Interviewer: The target is a nucleotidyltransferase family protein from Bacteroidota, possibly a single domain of it: MLHPILQHKLPEVVAICKQHRVKQLYAFGSVCTDKFDSESDIDFIISFDDLYFDDYADNYFSLESQLSKTLGRNIDLVTDRTIQNPFFRKVIEKTKTPIYE

The starting binder is a nanobody, numbered sequentially: EVQLVESGGGLVQAGGSLRLFCAASGFTSGRLPSAWLRQAPGKRREWVALILPYGETFYADSVKDRFTISRDNAKNTVSLQMNSLKPEDTAIYFCARRYDPGQLLWGQGTQVTVSS

The predicted pose of the binder on its target:
């Protein structure tokens, strides 16, 4: 269940993902629960289509910036590749919600 | 006051090594995405290396296997180890970090000059 801060902005988030060659975007953590509050960041798991580094870096920071502006919150973008911590993986799988695929 | 300060630049012979440091102050978290960029005279600023909040790193092809970005969250620093330096690496190097929604902060830069 998505917090309204994200739910109400889904069309904009999806449009931003399309513009940034996002392959998949999931929300996870507090924004997917009733524990989201005024101090919470919005956490996403992201994967991009294959990109050269220059395109990847521009895409990553542009995406993070546009999502942050659109949602009015700090955004934490995590990639599938870096999720090695078993506890963190459990939290992700427990709360993970598809946003864009 | 939020600030990024680069250091460690200088003159080095081709094939040499240099380590750059980026000290951050006034940030509440040390794990925000951070990057190094560079700008050579007459060229646009280009990305060099990126480190994501959970440690994943990415590099421009021109520096891959020669440069290593790393972060020390306890010291709130990001560093760039530069090995096998080439004259083409001569540039002003900037570190950048996410600060506020929609804002990327960067420092004043540090000059790296690689002589043949």
């Amino acid at each position: 269940m998505l917090h309204p801060i994200l739910q109400h902005k889904l069309p904009e988030v999806v449009a931003i993902c399309k513009q940034h060659r996002v392959k998949q975007l999931y929300a996870f953590g507090s924004v997917c629960t009733d524990k989201f509050d005024s101090e919470s960041d919005i956490d996403f798991i992201i994967s991009f289509d294959d990109l050269y580094f220059d395109d990847y870096a521009d895409n990553y920071f542009s995406l993070e910036s546009q999502l942050s502006k659109t949602l009015g919150r700090n955004i934490d973008l995590v990639t599938d590749r870096t999720i090695q911590n078993p506890f963190f993986r459990k939290v992700i799988e427990k709360t993970k919600t598809p946003i864009y695929e | 006051e939020v600030q990024l300060v680069e250091s460690g630049g200088g003159l080095v012979q081709a094939g040499g090594s240099l380590r750059l440091f980026c000290a951050a102050s006034g940030f509440t978290s040390g794990r925000l995405p951070s990057a190094w960029l560079r700008q050579a005279p007459g060229k646009r600023r280009e990305w060099v290396a990126l480190i994501l909040p959970y440690g994943e790193t990415f590099y421009a092809d021109s520096v891959k296997d020669r440069f290593t970005i790393s972060r020390d969250n306890a010291k709130n620093t990001v560093s760039l180890q530069m090995n096998s330096l080439k004259p083409e690496d001569t540039a002003i190097y900037f570190c950048a970090r996410r600060y506020d929604p929609g804002q990327l902060l960067w420092g004043q830069g540090t000059q790296v000059t690689v002589s043949s």

All structures and binding effects here are computed, not measured.

What does Y54N do in the binder's CDR2?

Designer: The modelled interface deteriorates. Tyr54 rests against the target's Val78, Thr82 and Phe88, while the mutant has no reliable pose. A small polar side chain probably cannot replace the ring on that largely hydrophobic patch, so tyrosine stays.

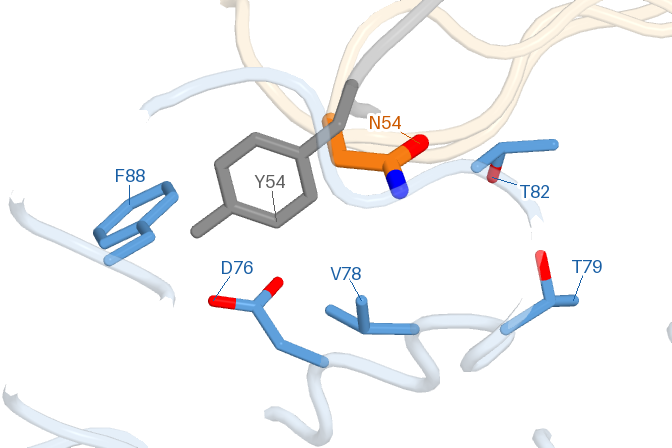
Y54N near target Val78, Thr82 and Phe88, with the old side chain gray, the new one orange and target residues blue. Dashes in these pictures mark polar contacts in a single prediction; some don't hold up in repeat predictions, and the text doesn't count them.

Interviewer: And P53L, next door?

Designer: The modelled interface improves, making this the baseline. Pro53 only grazes the target's Tyr60 and Asp76, whereas leucine packs against Asp76. Its longer reach seems to fill space that proline leaves open.

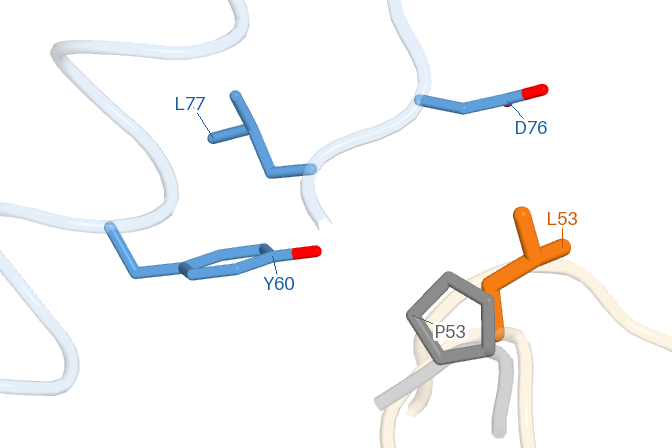
P53L beside target Tyr60, Asp76 and Leu77.

Interviewer: What about P101L in CDR3?

Designer: This improves the modelled interface and is carried forward. Proline just brushes the target's Ser68. Leucine lies against target Arg73 and makes a backbone hydrogen bond to Asn74, which the binder's Asp100 now also bonds to. Replacing proline frees a backbone NH and loosens the loop, which may allow this fit.

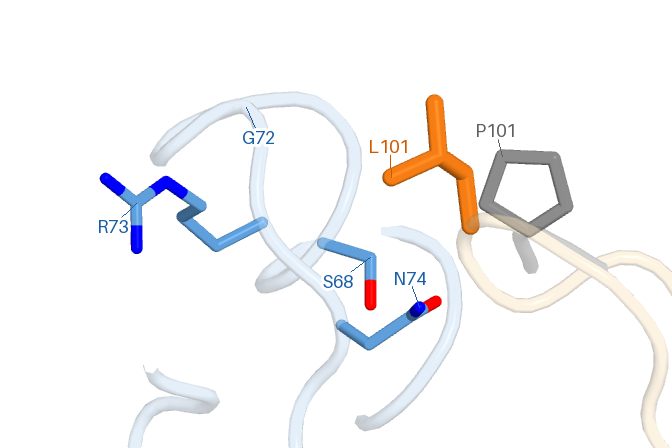
P101L with target Ser68, Arg73 and Asn74.

Interviewer: Suppose we combine L32A in CDR1, E56D and F58R in CDR2, and G102A in CDR3.

Designer: Together they improve the modelled interface and become the baseline, though none can claim the credit alone. Binder position 32 has no stable contact either way. Asp56 keeps glutamate's salt bridge to target Arg81 and hydrogen bond to Thr79, losing the one to Thr82. Arg58 packs on target Phe53, Tyr56 and Arg81 as phenylalanine does, and adds a hydrogen bond to that tyrosine, despite the like charge of Arg81 nearby.

Ala102 settles against target Glu64 and Ser65, where glycine makes only glancing contact. The binder's Thr57 also gains a backbone hydrogen bond to target Arg81, and its Leu53 reaches target Leu77.

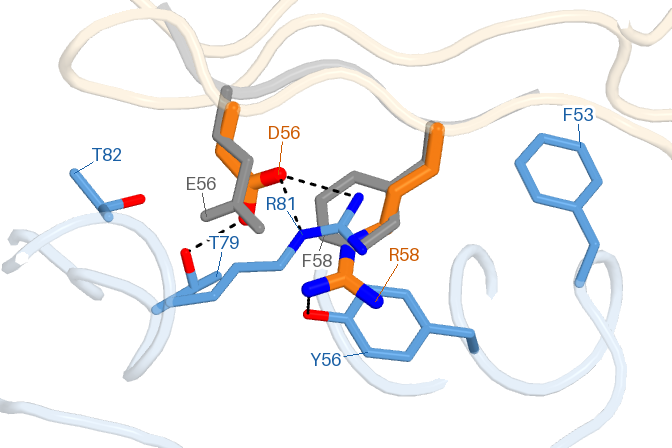
F58R and E56D among target Phe53, Tyr56, Thr79 and Arg81.

Interviewer: How does L50T fare in CDR2?

Designer: The modelled interface deteriorates sharply, so leucine stays. Leu50 sits against the target's Phe53, Tyr56 and Ala57, and with threonine no dependable pose emerges. A shorter side chain bearing a hydroxyl is probably a poor match for this hydrophobic surface.

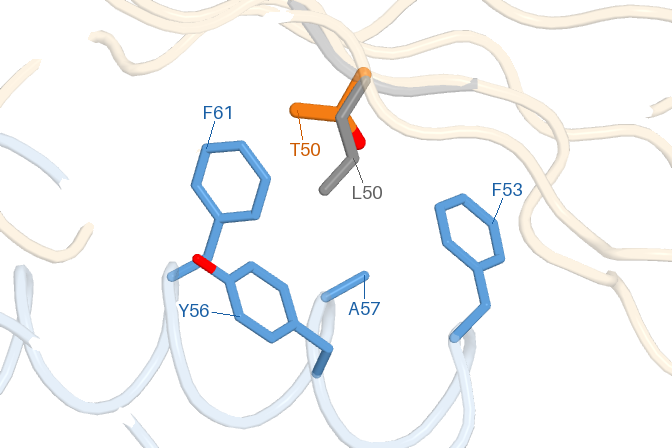
L50T laid onto the earlier pose, with target Phe53, Tyr56, Ala57 and Phe61.

Interviewer: Take S29D in CDR1 together with D100R in CDR3.

Designer: The pair improves the modelled interface and joins the baseline. The contacts don't explain why. Ser29 has no lasting contact, and aspartate puts a negative charge near the target's Asp76. Arg100 merely skims target Asn74, giving up Asp100's hydrogen bond. Neither substitution is isolated.

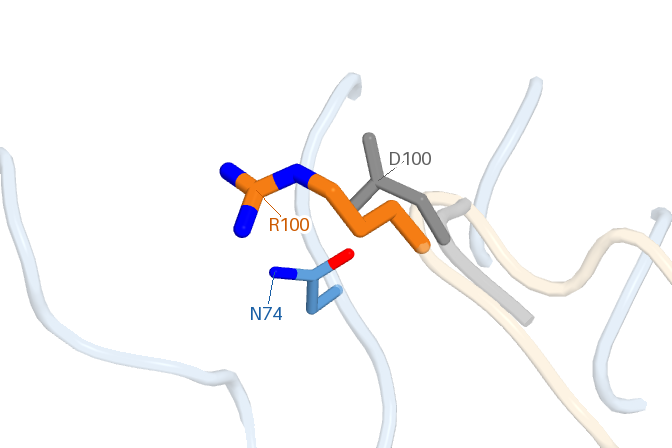
D100R beside target Asn74.

Interviewer: What happens with L101V in CDR3?

Designer: The modelled interface deteriorates, and leucine is kept. Valine preserves the backbone hydrogen bond to target Asn74 but packs on Ser68 instead of Arg73, while the binder's Ala102 trades target Glu64 for Lys69. Valine may be too short to reach Arg73.

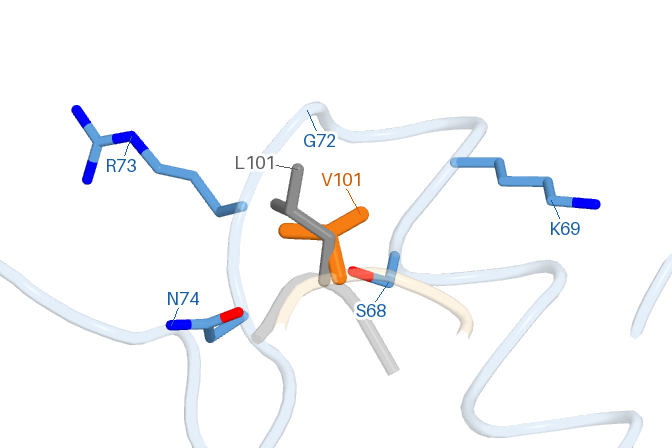
L101V with target Ser68, Arg73 and Asn74.

Interviewer: And R58L in CDR2?

Designer: It makes the modelled interface deteriorate, so Arg58 stays. Leucine still covers target Phe53 and Tyr56, but loses the hydrogen bond to that tyrosine and the contact with Arg81. The binder's Thr57 loses its backbone bond to Arg81 too. Removing the like-charge pairing apparently does not make up for the other changes.

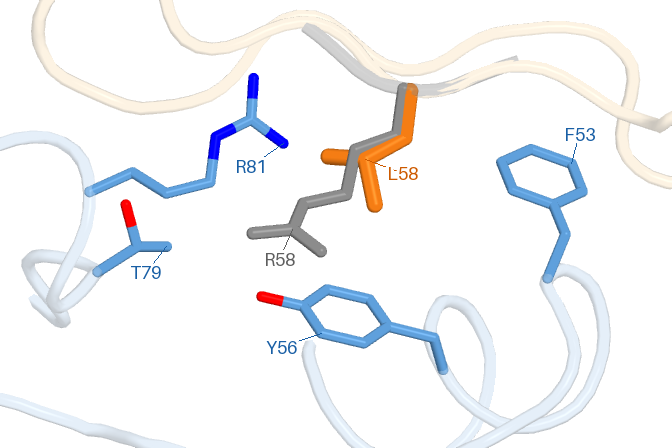
R58L with target Phe53, Tyr56 and Arg81.

Interviewer: What does G30V do in CDR1?

Designer: The modelled interface is essentially unchanged. Neither glycine nor valine holds a contact with the target, so the added bulk has nothing to meet. The baseline keeps glycine.

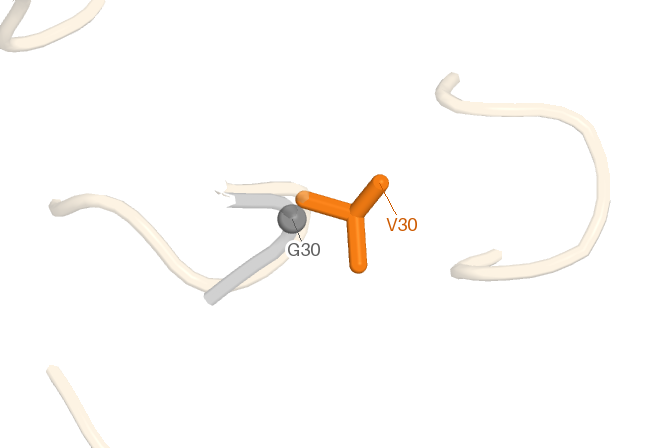
G30V, with no target residue near enough to draw.

Interviewer: How about R58I in CDR2?

Designer: Here the modelled interface deteriorates severely, and the baseline stands. Like leucine, isoleucine touches target Phe53 and Tyr56 without the hydrogen bond or the Arg81 contact. The binder's Leu53 also leaves target Leu77, and its Asp56 stops packing on Thr79, suggesting a wider shift of the loop.

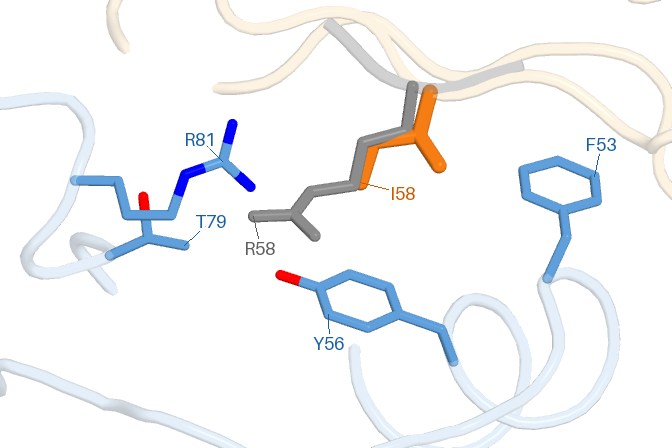
R58I with target Phe53, Tyr56 and Arg81.

Interviewer: And Q103R in CDR3?

Designer: It leaves the modelled interface about the same and is not adopted. Neither glutamine nor arginine engages the target steadily, so the new charge has no partner. The binder's Leu101 adds packing on target Asn74, with no evident benefit.

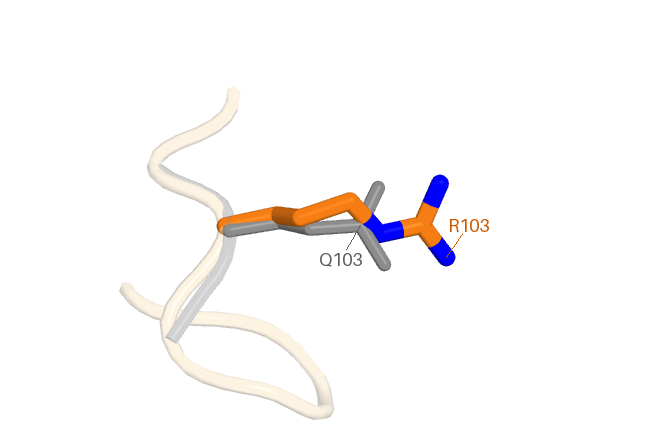
Q103R, with no target residue close enough to show.

Interviewer: What about R58Y in CDR2?

Designer: The modelled interface deteriorates by a wide margin, so arginine remains. Tyrosine reproduces the packing on target Phe53, Tyr56 and Arg81, and even the hydrogen bond to target Tyr56, so those contacts cannot explain arginine's advantage. As with isoleucine, binder Leu53 leaves target Leu77. All three replacements also cost binder Asp56 its packing on target Thr79. Perhaps arginine's long, flexible chain lets the rest of CDR2 seat better.

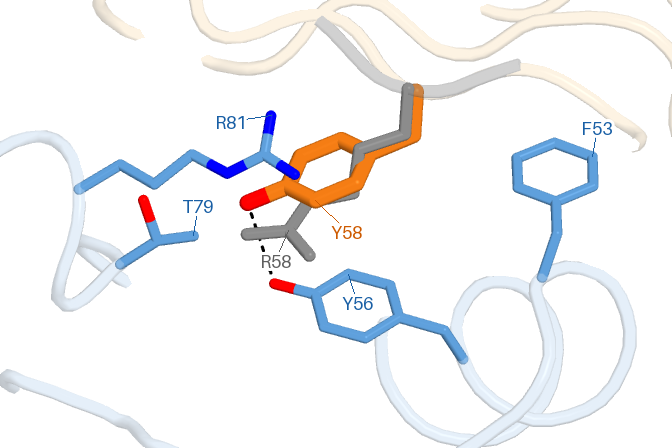
R58Y with target Phe53, Tyr56, Thr79 and Arg81.

Interviewer: Consider L50V, R58N and Y59V in CDR2, plus L101S in CDR3.

Designer: With these the modelled interface deteriorates, and none is kept. Val50 and Asn58 hold only target Phe53, the former losing Ala57 and the latter Tyr56 and Arg81. Binder position 59 hardly meets Phe53 in either form. Ser101 keeps the backbone bond to target Asn74 and gains a hydrogen bond to Ile75's backbone, but gives up Arg73. Smaller side chains may cost too much packing overall, though the blame cannot be divided.

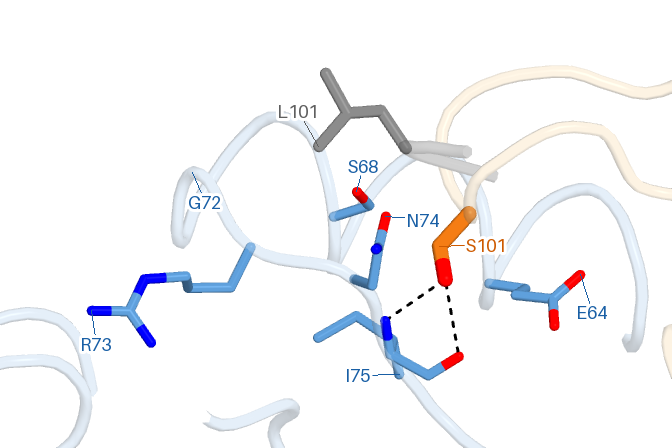
L101S with target Arg73, Asn74 and Ile75.

Interviewer: What does D56Y do in CDR2?

Designer: The modelled interface deteriorates, so aspartate stays. The new ring packs on the target's Tyr56, Thr79 and Arg81, but the salt bridge to Arg81 and hydrogen bond to Thr79 disappear. The binder's Thr57 and Arg58 lose their hydrogen bonds as well. An acid probably suits this spot because it pairs with target Arg81 and offsets the binder's nearby Arg58.

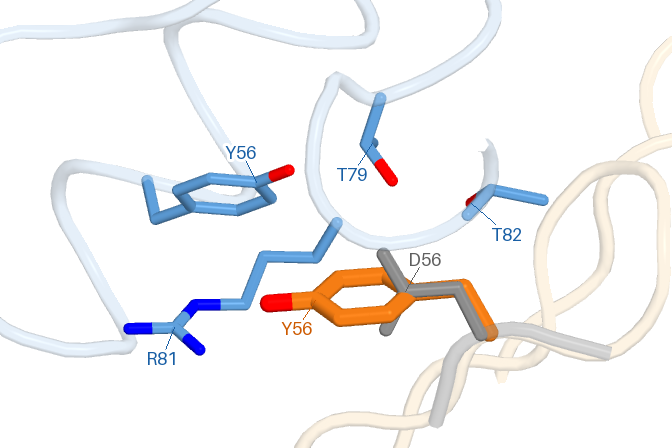
D56Y with target Tyr56, Thr79 and Arg81.

Interviewer: And L53P, restoring the original CDR2 residue?

Designer: The reversal makes the modelled interface deteriorate, and leucine is retained. Its packing on target Asp76 and Leu77 gives way to faint contact with Tyr60, Leu77 and Thr82. Leucine thus beats proline in two backgrounds, supporting the idea that reach matters here.

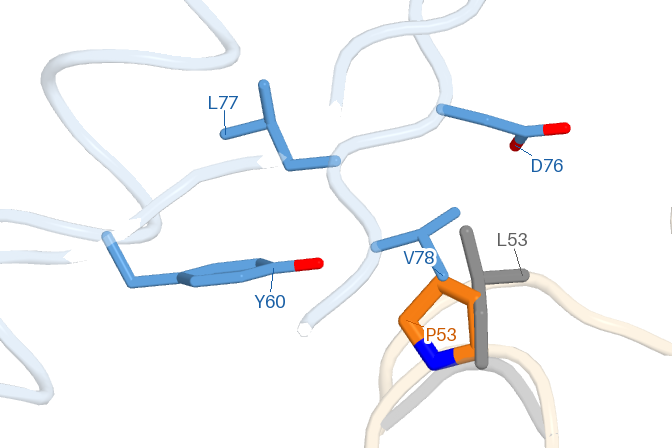
L53P with target Tyr60, Asp76 and Leu77.

Interviewer: How does L101F fare in CDR3?

Designer: The modelled interface holds level, and the baseline keeps leucine. Phenylalanine preserves the packing on target Arg73 and the backbone bond to Asn74, and adds Gly72. Reaching Arg73 seems to be what counts, with no reward for further bulk.

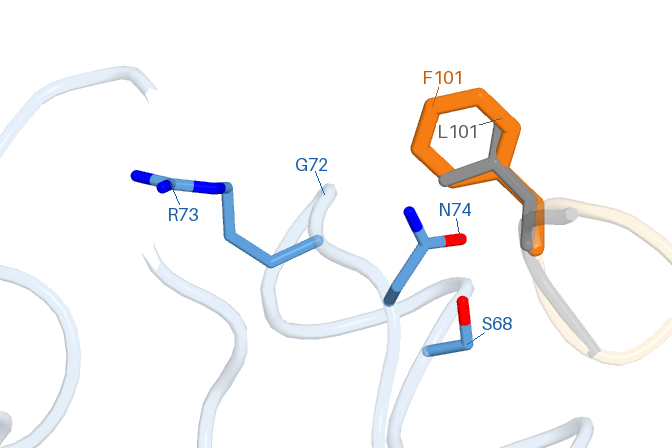
L101F with target Gly72, Arg73 and Asn74.

Interviewer: What about P33E in CDR1, with L50I, L52I and R58W in CDR2?

Designer: As a set they make the modelled interface deteriorate, and all are dropped. Pro33 packs on target Tyr60 and Phe61; glutamate hydrogen-bonds to Tyr60 but loses Phe61 and approaches the like-charged Glu64. Ile52 keeps leucine's contact with target Tyr60. Ile50 and Trp58 both lie on target Tyr56 and Ala57 but leave Phe53, as does the binder's Trp47. Uncovering Phe53 or crowding acids together could be responsible, but no substitution is tested alone.

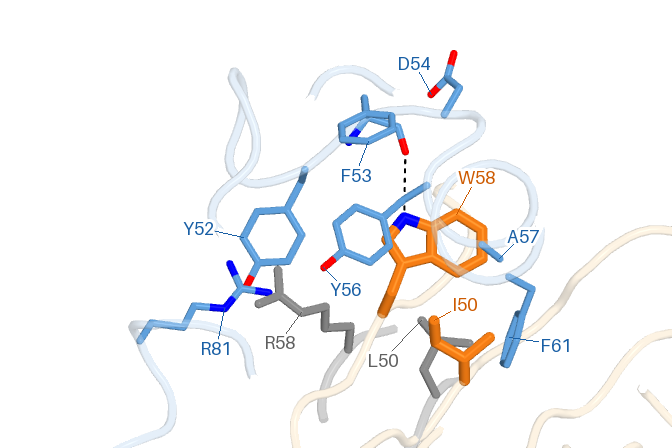
R58W and L50I with target Phe53, Tyr56, Ala57 and Phe61.

Interviewer: And A102G in CDR3?

Designer: There is little change in the modelled interface, and alanine stays. Its packing on target Glu64 and Ser65 fades to light contact with glycine. The methyl group therefore seems to contribute little in this background.

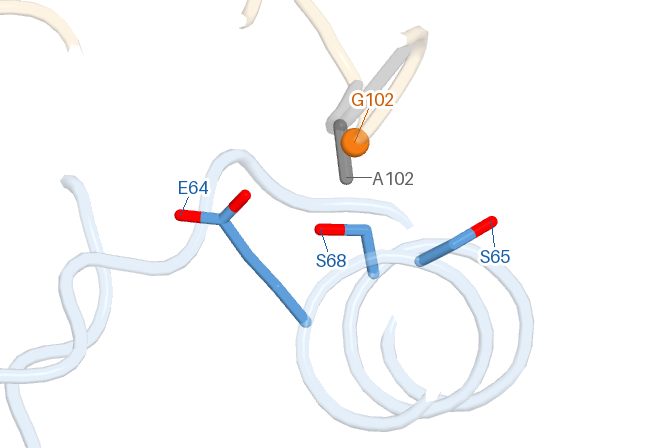
A102G with target Glu64, Ser65 and Ser68.

Interviewer: Which design comes out best?

Designer: The baseline carrying S29D, L32A, P53L, E56D, F58R, D100R, P101L and G102A. Its modelled interface is confidently placed and greatly improved over the start. Its sequence is: EVQLVESGGGLVQAGGSLRLFCAASGFTDGRAPSAWLRQAPGKRREWVALILLYGDTRYADSVKDRFTISRDNAKNTVSLQMNSLKPEDTAIYFCARRYRLAQLLWGQGTQVTVSS

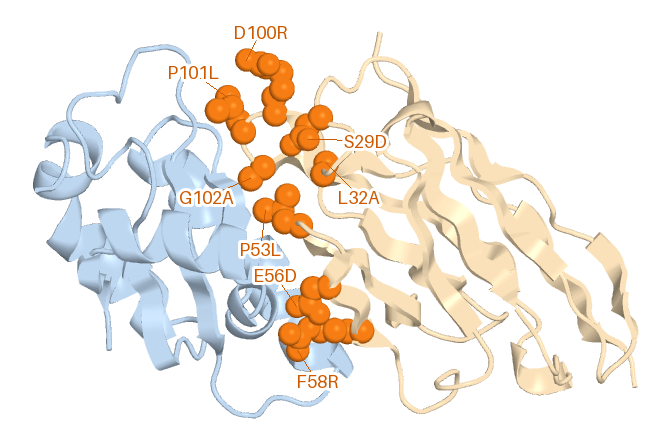
The final complex, with the target pale blue, the binder pale orange and side chains that differ from the start as orange spheres.

Interviewer: What does this target want from a binder?

Designer: The predictions favor hydrophobic cover for the target's Phe53, Ala57, Tyr60 and Phe61, supplied by the binder's Pro33, Trp47, Leu50, Leu52 and Leu104. In CDR2 they favor leucine at 53 against target Asp76 and Leu77, and tyrosine at 54 over Val78, Thr82 and Phe88. Binder position 56 does well with an acid facing target Thr79 and Arg81, and position 58 with arginine along target Phe53 and Tyr56.

In CDR3, the predictions favor leucine or phenylalanine at 101, reaching target Arg73 with a backbone bond to Asn74. The binder's Arg98 forms modelled salt bridges with target Glu64 and Asp76, though no mutant tests it. The substitutions at binder positions 30, 102 and 103 make little difference on their own.

The predictions argue against small polar residues at binder positions 50 and 54, proline at 53 or 101, valine at 101, tyrosine at 56, and leucine, isoleucine or tyrosine in place of Arg58.